Biochemist: The target is a head decoration protein from Pseudomonadota, with this sequence: MAYRTFVEPVRAGAFLRSQGPGDISRDNAVLASGAGACPTGTVLGRVMATGKYVPLDPAAATGAEVASAILFRDVDATSSDVPCGVVARLAEVKADLLVWPAGISPEDKAAAIGQLAVNFIILR

The starting minibinder is: GYNDQFRRVIRNTVRILSSFFEEEDNPDLAAELQRELERILRDGDDPPRELLAYLRRLADRPDLSEEFRELLRFMIDLLERFIEENQ

Predicted complex (target, then binder):
Amino acid sequence: MAYRTFVEPVRAGAFLRSQGPGDISRDNAVLASGAGACPTGTVLGRVMATGKYVPLDPAAATGAEVASAILFRDVDATSSDVPCGVVARLAEVKADLLVWPAGISPEDKAAAIGQLAVNFIILR
Amino acid sequence: GYNDQFRRVIRNTVRILSSFFEEEDNPDLAAELQRELERILRDGDDPPRELLAYLRRLADRPDLSEEFRELLRFMIDLLERFIEENQ
């Protein structure tokens, strides 16, 4: 019996169950410098002042506290702004493959799920 | 509350569908959509279910492209789930 000697990375967009036709569900965006290494499925908020995305931060007051998109592929924005693709609308997603802020409260997570649903991003 | 959240759903519905209508070069449908969705928001007795009923009627039109009909069916399915989760 052969053993696996490595762990496969999560595929870009593995969280997607379905999306709208064409490219209507996705935006080209920027993950802001300081966001760190973010895996596919990271729930994102958008900083209103810059239009750039960061990992959801329920304690923020910048717009980053509002869940508005989901990161499509792994991106490392530790030291610089990085262009990225996001799922911003019209998608059905695997709830268990989304990446949330560590320690997010049940209340904040439920709010974020509702925020995604307003953009027709439905968790299953 | 629920009405505020659904007002945002309607606004996003207009934005999503209007972007698609511009790509399909169908400004008459875009104008119709905007009027009907504003009517539902302003005068609707049950705006979520009225939006759903409107999208279903739109999806039944014989003059739609297959791509637009697929988009409408996808949106209808998502809206049904949104309504169920908020009832």

Structural biologist: Every structure and binding outcome we discuss is a computed prediction rather than a measurement.

Biochemist: Does the binder swap E38D damage binding to the target?

Structural biologist: It doesn't; predicted binding is stable. Position 38 lies on helix 2, and neither glutamate nor the shorter aspartate makes lasting contact with the target. The starting design remains the running best.

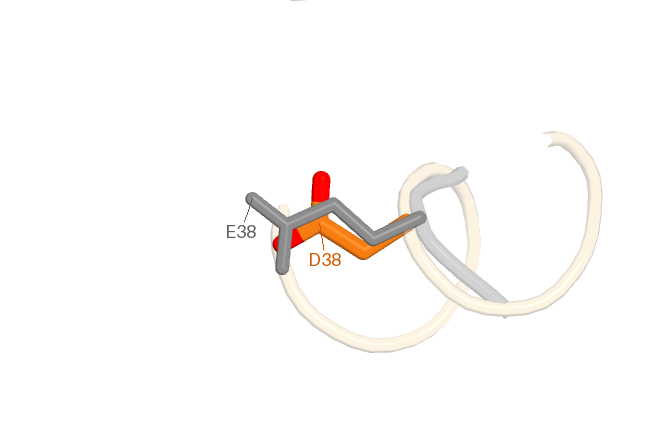
E38D, with the old side chain gray and the new one orange; target residues, blue in close-ups, are too distant to appear here. The close-ups each come from a single predicted structure, whose polar contacts are dashed; some don't hold up in repeat predictions, and the text doesn't count them.

Biochemist: How do F74H and L78F together alter the way the binder recognises the target?

Structural biologist: Predicted recognition worsens sharply, and both are discarded. On helix 4, F74 lies against the target's S18, Q19, G20, L90 and A91, while L78 meets its L90, F120 and I122. A more polar ring beside a bulkier neighbour may fit that surface poorly, but the variant cannot be placed reliably, so its contacts are unknown.

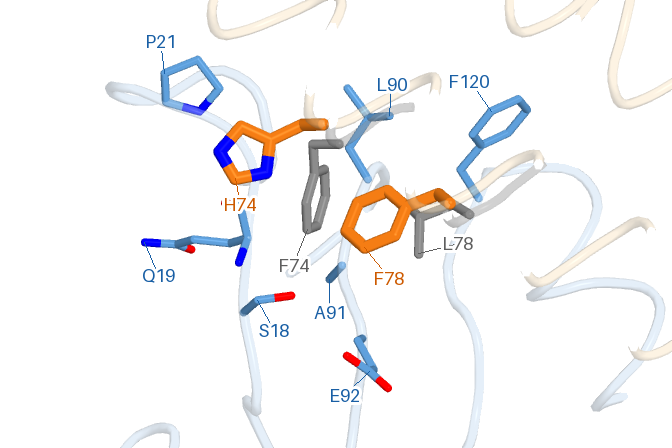
F74H and L78F with target residues including S18, L90 and F120.

Biochemist: Rank Q5N with F74Y against the running best: which binds more strongly?

Structural biologist: The variant is predicted to be stronger and becomes the running best. On helix 1, N5 loses the hydrogen bond Q5 makes to the backbone of target G114, and only grazes G114 and V118. Y74 keeps the ring's packing and adds hydrogen bonds to the target's S18 side chain and its S18 and E92 backbone. The new hydroxyl looks useful, though this pair alone cannot establish that.

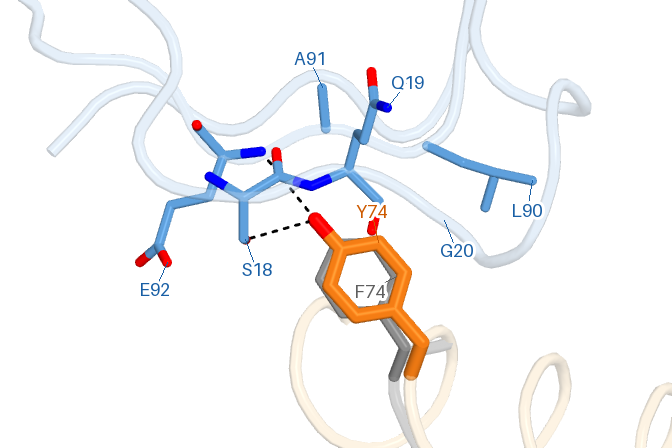
F74Y with target S18, Q19, G20, L90, A91 and E92.

Biochemist: Does V9I sacrifice binding strength?

Structural biologist: No, predicted strength improves, and I9 is carried forward. Valine at this helix 1 position touches target V118 and F120. Isoleucine keeps both and also reaches A117, so its extra carbon probably fills this nonpolar patch better.

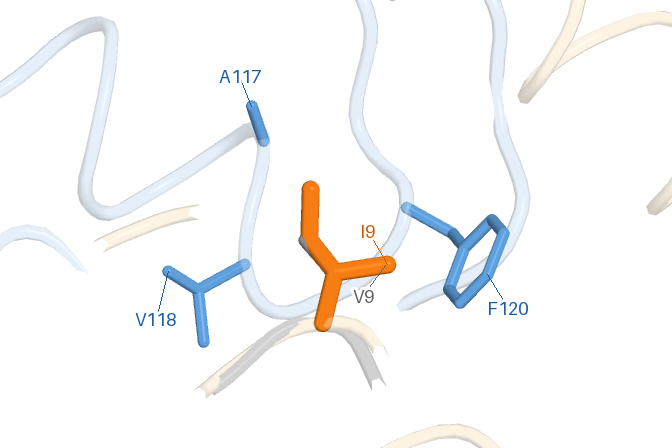
V9I with target A117, V118 and F120.

Biochemist: Assess whether I16W with Y74N damages binding.

Structural biologist: It does; predicted binding suffers badly, with no dependable bound arrangement. In the running best, I16 on helix 1 rests on target L90 and F120, and Y74 combines packing with hydrogen bonds. Tryptophan may crowd the first site, and asparagine lacks a ring for the second. Either could be responsible, and neither is kept.

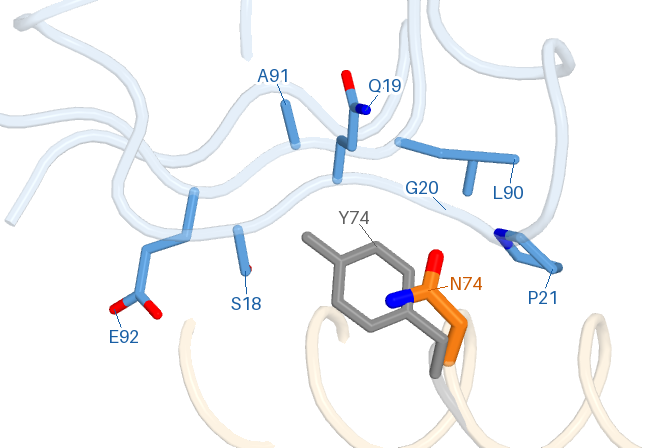
Y74N with target residues including S18, Q19, L90 and E92.

Biochemist: How does Y74F alone alter recognition?

Structural biologist: Modelled recognition worsens, so tyrosine stays. Phenylalanine covers the same target residues but loses the hydrogen bonds to the S18 side chain and the backbone of S18, Q19 and E92. Binder D77 also ends up near the like-charged target E92. This reversal isolates the hydroxyl, suggesting that it earns its place by pairing with polar groups around the ring.

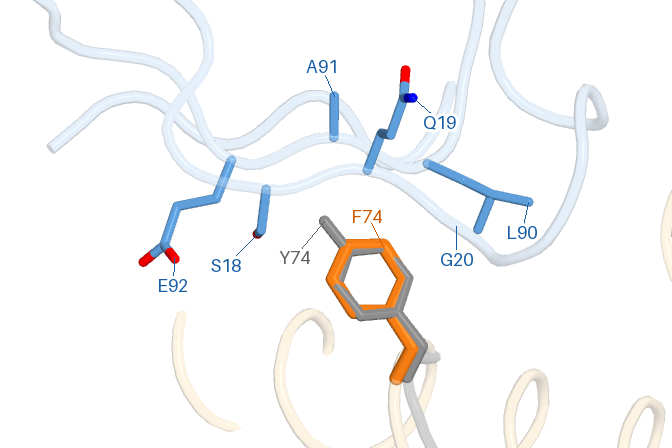
Y74F with target S18, Q19, G20, L90, A91 and E92.

Biochemist: Which binds more strongly, the running best or a variant with N5I and R8Q?

Structural biologist: The variant is predicted to be far stronger and becomes the running best. Both swaps sit on helix 1. N5 touches target G114 and V118, whereas I5 touches just G114, and Q8 rests on V118 as R8 does. New packing appears elsewhere: binder T13 and L79 meet target F120, and binder L78 meets target E92. Isoleucine is more hydrophobic and glutamine removes a charge, which may let the helices settle more closely, but neither swap can be credited alone.

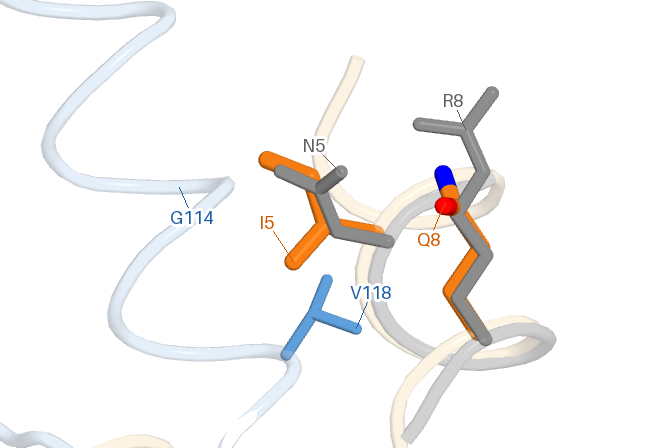
N5I and R8Q with target G114 and V118.

Biochemist: Is binding strength sacrificed with N12E?

Structural biologist: Yes, predicted strength falls, so N12 stays. From helix 1, it hydrogen-bonds to the target's N119 and V118 backbone. Glutamate still touches V118 but makes neither bond, probably because its carboxylate cannot donate hydrogen bonds as an amide can.

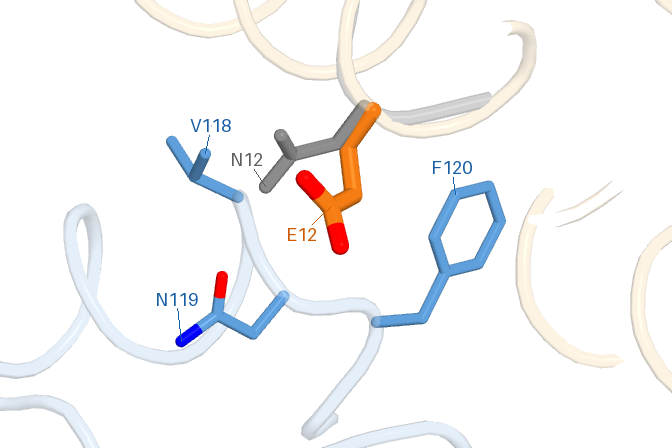
N12E with target V118, N119 and F120.

Biochemist: Assess whether R81L damages binding.

Structural biologist: It doesn't; computed binding is about the same, and the running best keeps R81. This helix 4 arginine forms a salt bridge with target E92 but sits near the positive target R124. Leucine packs against both and against I122, while binder T13 loses target F120. Giving up an attraction and a repulsion together may roughly balance.

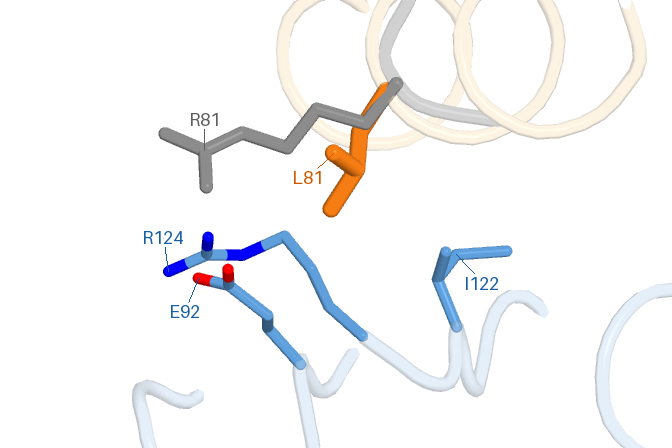
R81L with target E92, I122 and R124.

Biochemist: What do T13M and E50A do to recognition?

Structural biologist: Predicted recognition becomes far worse, and both are dropped. On helix 1, M13 touches target F120 as threonine does, but binder I5, I16 and L71 lose their respective contacts with target G114, F120 and L90. The longer side chain may wedge the surfaces apart. Position 50, on helix 3, has no stable target contact either way, though an indirect effect remains possible.

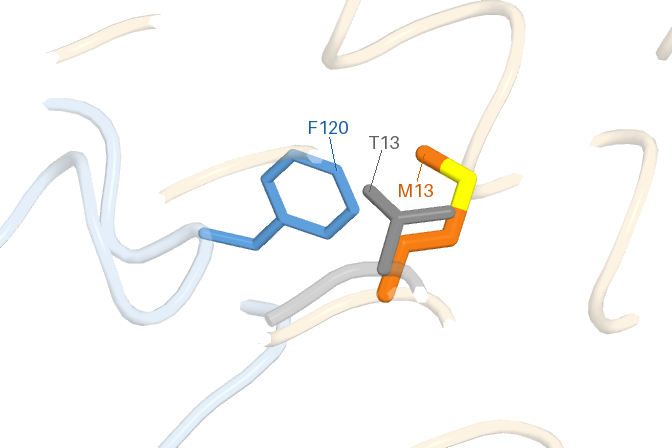
T13M with target F120.

Biochemist: Rank R11K with I16E against the running best.

Structural biologist: The running best is predicted to bind far more strongly and stays. Position 11 on helix 1 makes no lasting target contact with either side chain. I16 leans on target F120, whereas E16 only brushes target R89. Binder N12 also loses its bond to target N119, and binder T13 and M75 lose packing. I suspect the charge beside a nonpolar patch, although the pair doesn't isolate it.

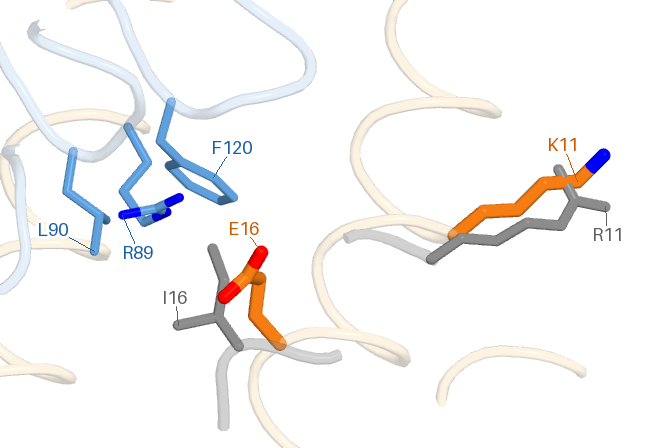
I16E and R11K with target R89, L90 and F120.

Biochemist: Does I9A with F20Y sacrifice strength?

Structural biologist: Yes, a great deal in the prediction, so neither is kept. A9 retains target F120 but no longer reaches A117. On helix 1, Y20 gains a contact with target I24 that F20 lacks in the running best, yet binder T13, L71 and L78 each lose some packing. Alanine may leave a gap that the new contact cannot offset.

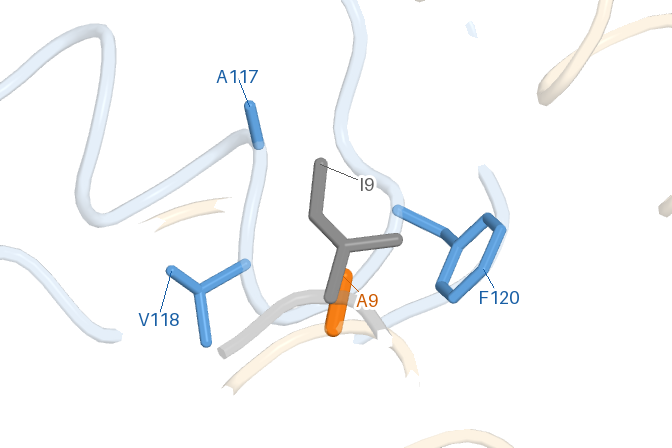
I9A with target A117, V118 and F120.

Biochemist: Does I16E by itself damage binding?

Structural biologist: It does; predicted binding suffers greatly, and I16 stays. Glutamate forms a salt bridge with target R89, but its packing on target F120 is gone, as is the bond from binder N12 to target N119. So this swap needs no help from R11K to do harm. The charge pair apparently cannot repay what is lost around it.

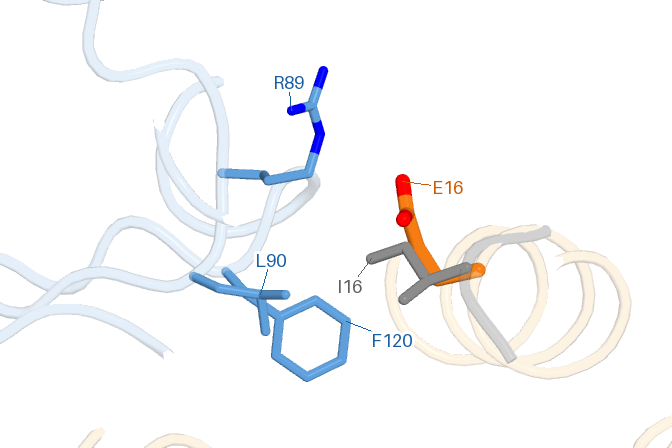
I16E with target R89, L90 and F120.

Biochemist: How does I9A combined with R81L alter recognition?

Structural biologist: Modelled recognition worsens, and the pair is set aside. A9 touches target V118 and F120 but misses A117, while L81 rests on target E92 and R124 without a salt bridge. Binder F20 gains target I24, but binder T13, L71 and L79 lose contacts. Since R81L alone is about neutral, alanine is the likelier cause.

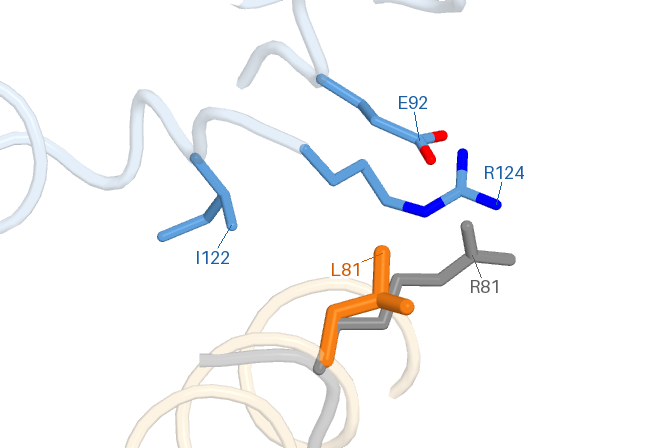
R81L with target E92, I122 and R124.

Biochemist: Which is stronger, I9A with D77H or the running best?

Structural biologist: The running best, by a wide predicted margin, so it stands. On helix 4, D77 has no regular target partner, whereas H77 hydrogen-bonds to target E92. Binder R15 also gains a bond to target N119. But A9 only skims target A117, V118 and F120, and binder T13, I16 and L71 lose packing. The added polar bonds seem a poor substitute for close nonpolar contact.

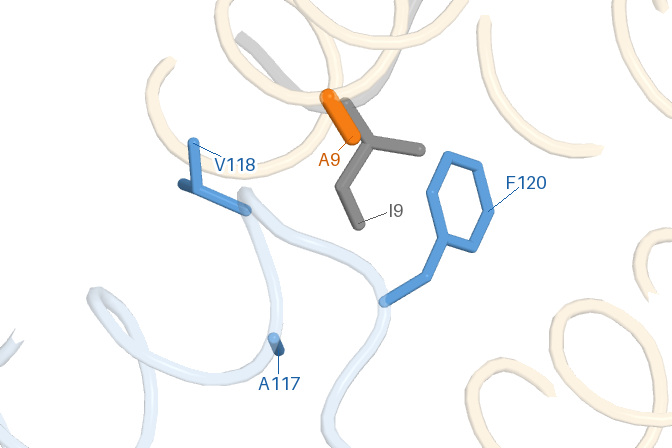
I9A beside the target's A117, V118 and F120.

Biochemist: Do T13L and M75V sacrifice binding strength?

Structural biologist: Yes, predicted strength drops steeply, and both are discarded. M75 on helix 4 spans target L90 and F120, but the shorter valine reaches only F120. L13 keeps threonine's contact with F120, while binder I16 shifts from there to target R89 and binder L71 loses target L90. Extra bulk at 13, lost reach at 75, or both could explain it.

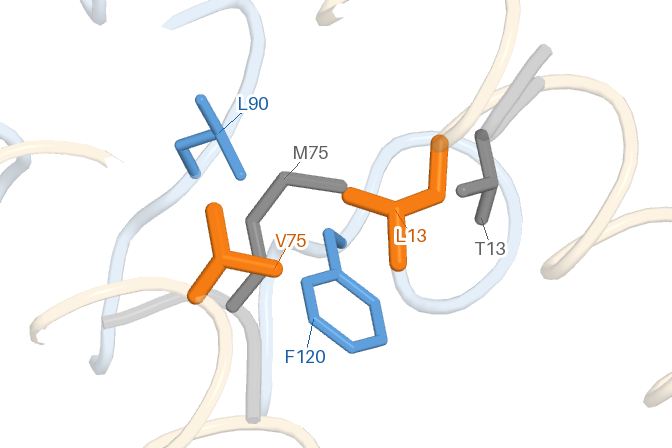
M75V and T13L with target L90 and F120.

Biochemist: Assess whether I9V with E70R damages binding.

Structural biologist: It does; computed binding suffers, and the running best is unchanged. Position 70 on helix 4 touches target P21 with either charge. V9 contacts target V118 and F120 instead of A117 and F120, and binder T13 and L79 lose F120. That agrees with the earlier gain from V9I, though E70R may contribute.

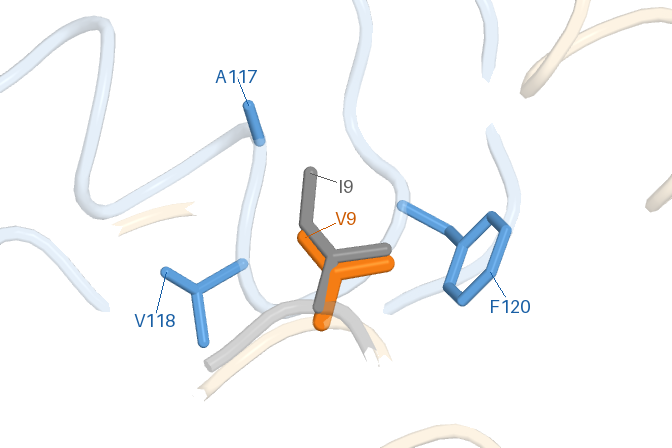
I9V with target A117, V118 and F120.

Biochemist: How do Y74L and L78F change recognition?

Structural biologist: Predicted recognition is far worse, and neither is kept. Leucine lacks both the ring and the hydroxyl that Y74 uses around target S18. Phenylalanine may be too large where L78 fits among target L90, E92, F120 and I122. With no trustworthy placement for the variant, both explanations remain inferences.

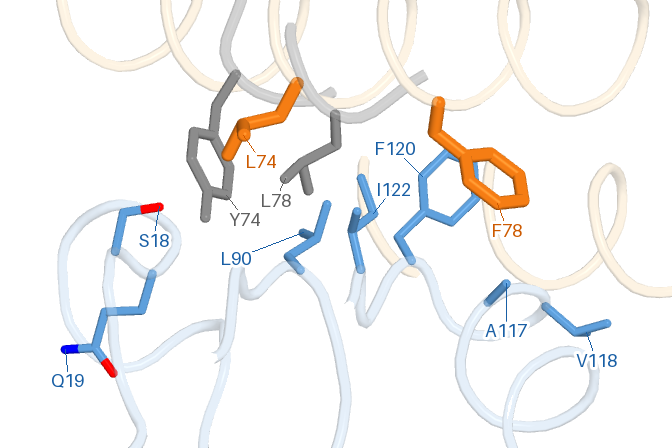
Y74L and L78F with target residues including S18, L90, F120 and I122.

Biochemist: Rank I9A with L37I against the running best.

Structural biologist: The running best is expected to bind far more strongly and is retained. Position 37 on helix 2 has no persistent target contact before or after. A9 touches target V118 and F120 but loses A117, and binder T13 loses F120, although binder R15 gains a bond to target N119. Every variant with A9 fares worse, which points to too small a side chain. It always has a partner swap, however, and the contacts don't clearly explain why the losses differ in size.

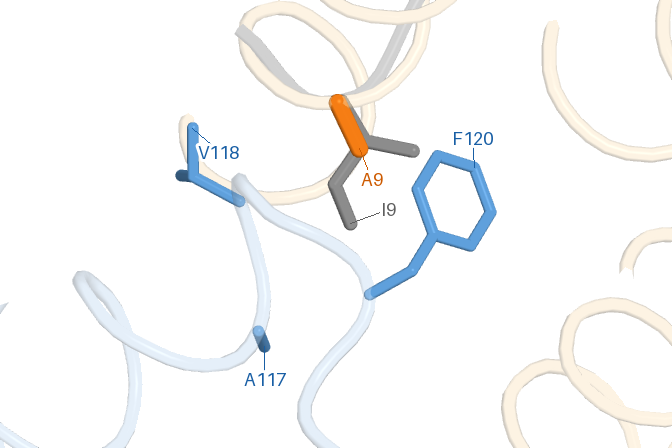
I9A alongside target A117, V118 and F120.

Biochemist: Which design is best overall?

Structural biologist: The one carrying Q5I, R8Q, V9I and F74Y relative to the start. It is predicted to bind far better than the starting design, with a confidently modelled interface. Its sequence is: GYNDIFRQIIRNTVRILSSFFEEEDNPDLAAELQRELERILRDGDDPPRELLAYLRRLADRPDLSEEFRELLRYMIDLLERFIEENQ

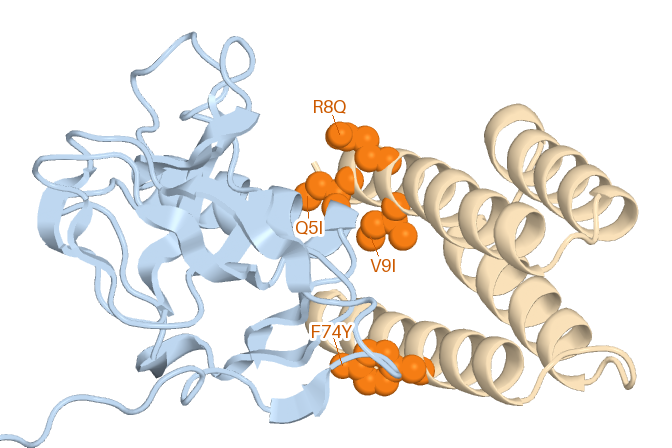
The final complex, with the target pale blue, the binder pale orange and side chains that differ from the start as orange spheres.

Biochemist: So what does this target want from a binder?

Structural biologist: The predictions favor helices 1 and 4 fitting closely over the target's nonpolar L90, A117, V118, F120 and I122. On helix 1, they favor isoleucine at 9 and 16, with the small T13 between them, all touching target F120. I5 and Q8 help as a pair, and N12 supplies an amide for the target's N119 and V118 backbone.

On helix 4, they favor tyrosine at 74, whose ring packs while its hydroxyl bonds around target S18 and E92. M75 and L78 cover the nonpolar patch, supported by L71, L79 and F82, though the first two change only in paired swaps and the others are untested. Position 81 accepts arginine or leucine.

The predictions argue against glutamate at binder positions 12 or 16, a smaller side chain at 9, and removing the hydroxyl at 74. Paired swaps also warn against more bulk at 13, 16 or 78, a shorter residue at 75, and histidine, asparagine or leucine at 74. Overall, they favor new polar bonds that leave the existing packing intact, as Y74's do, over those gained at its expense.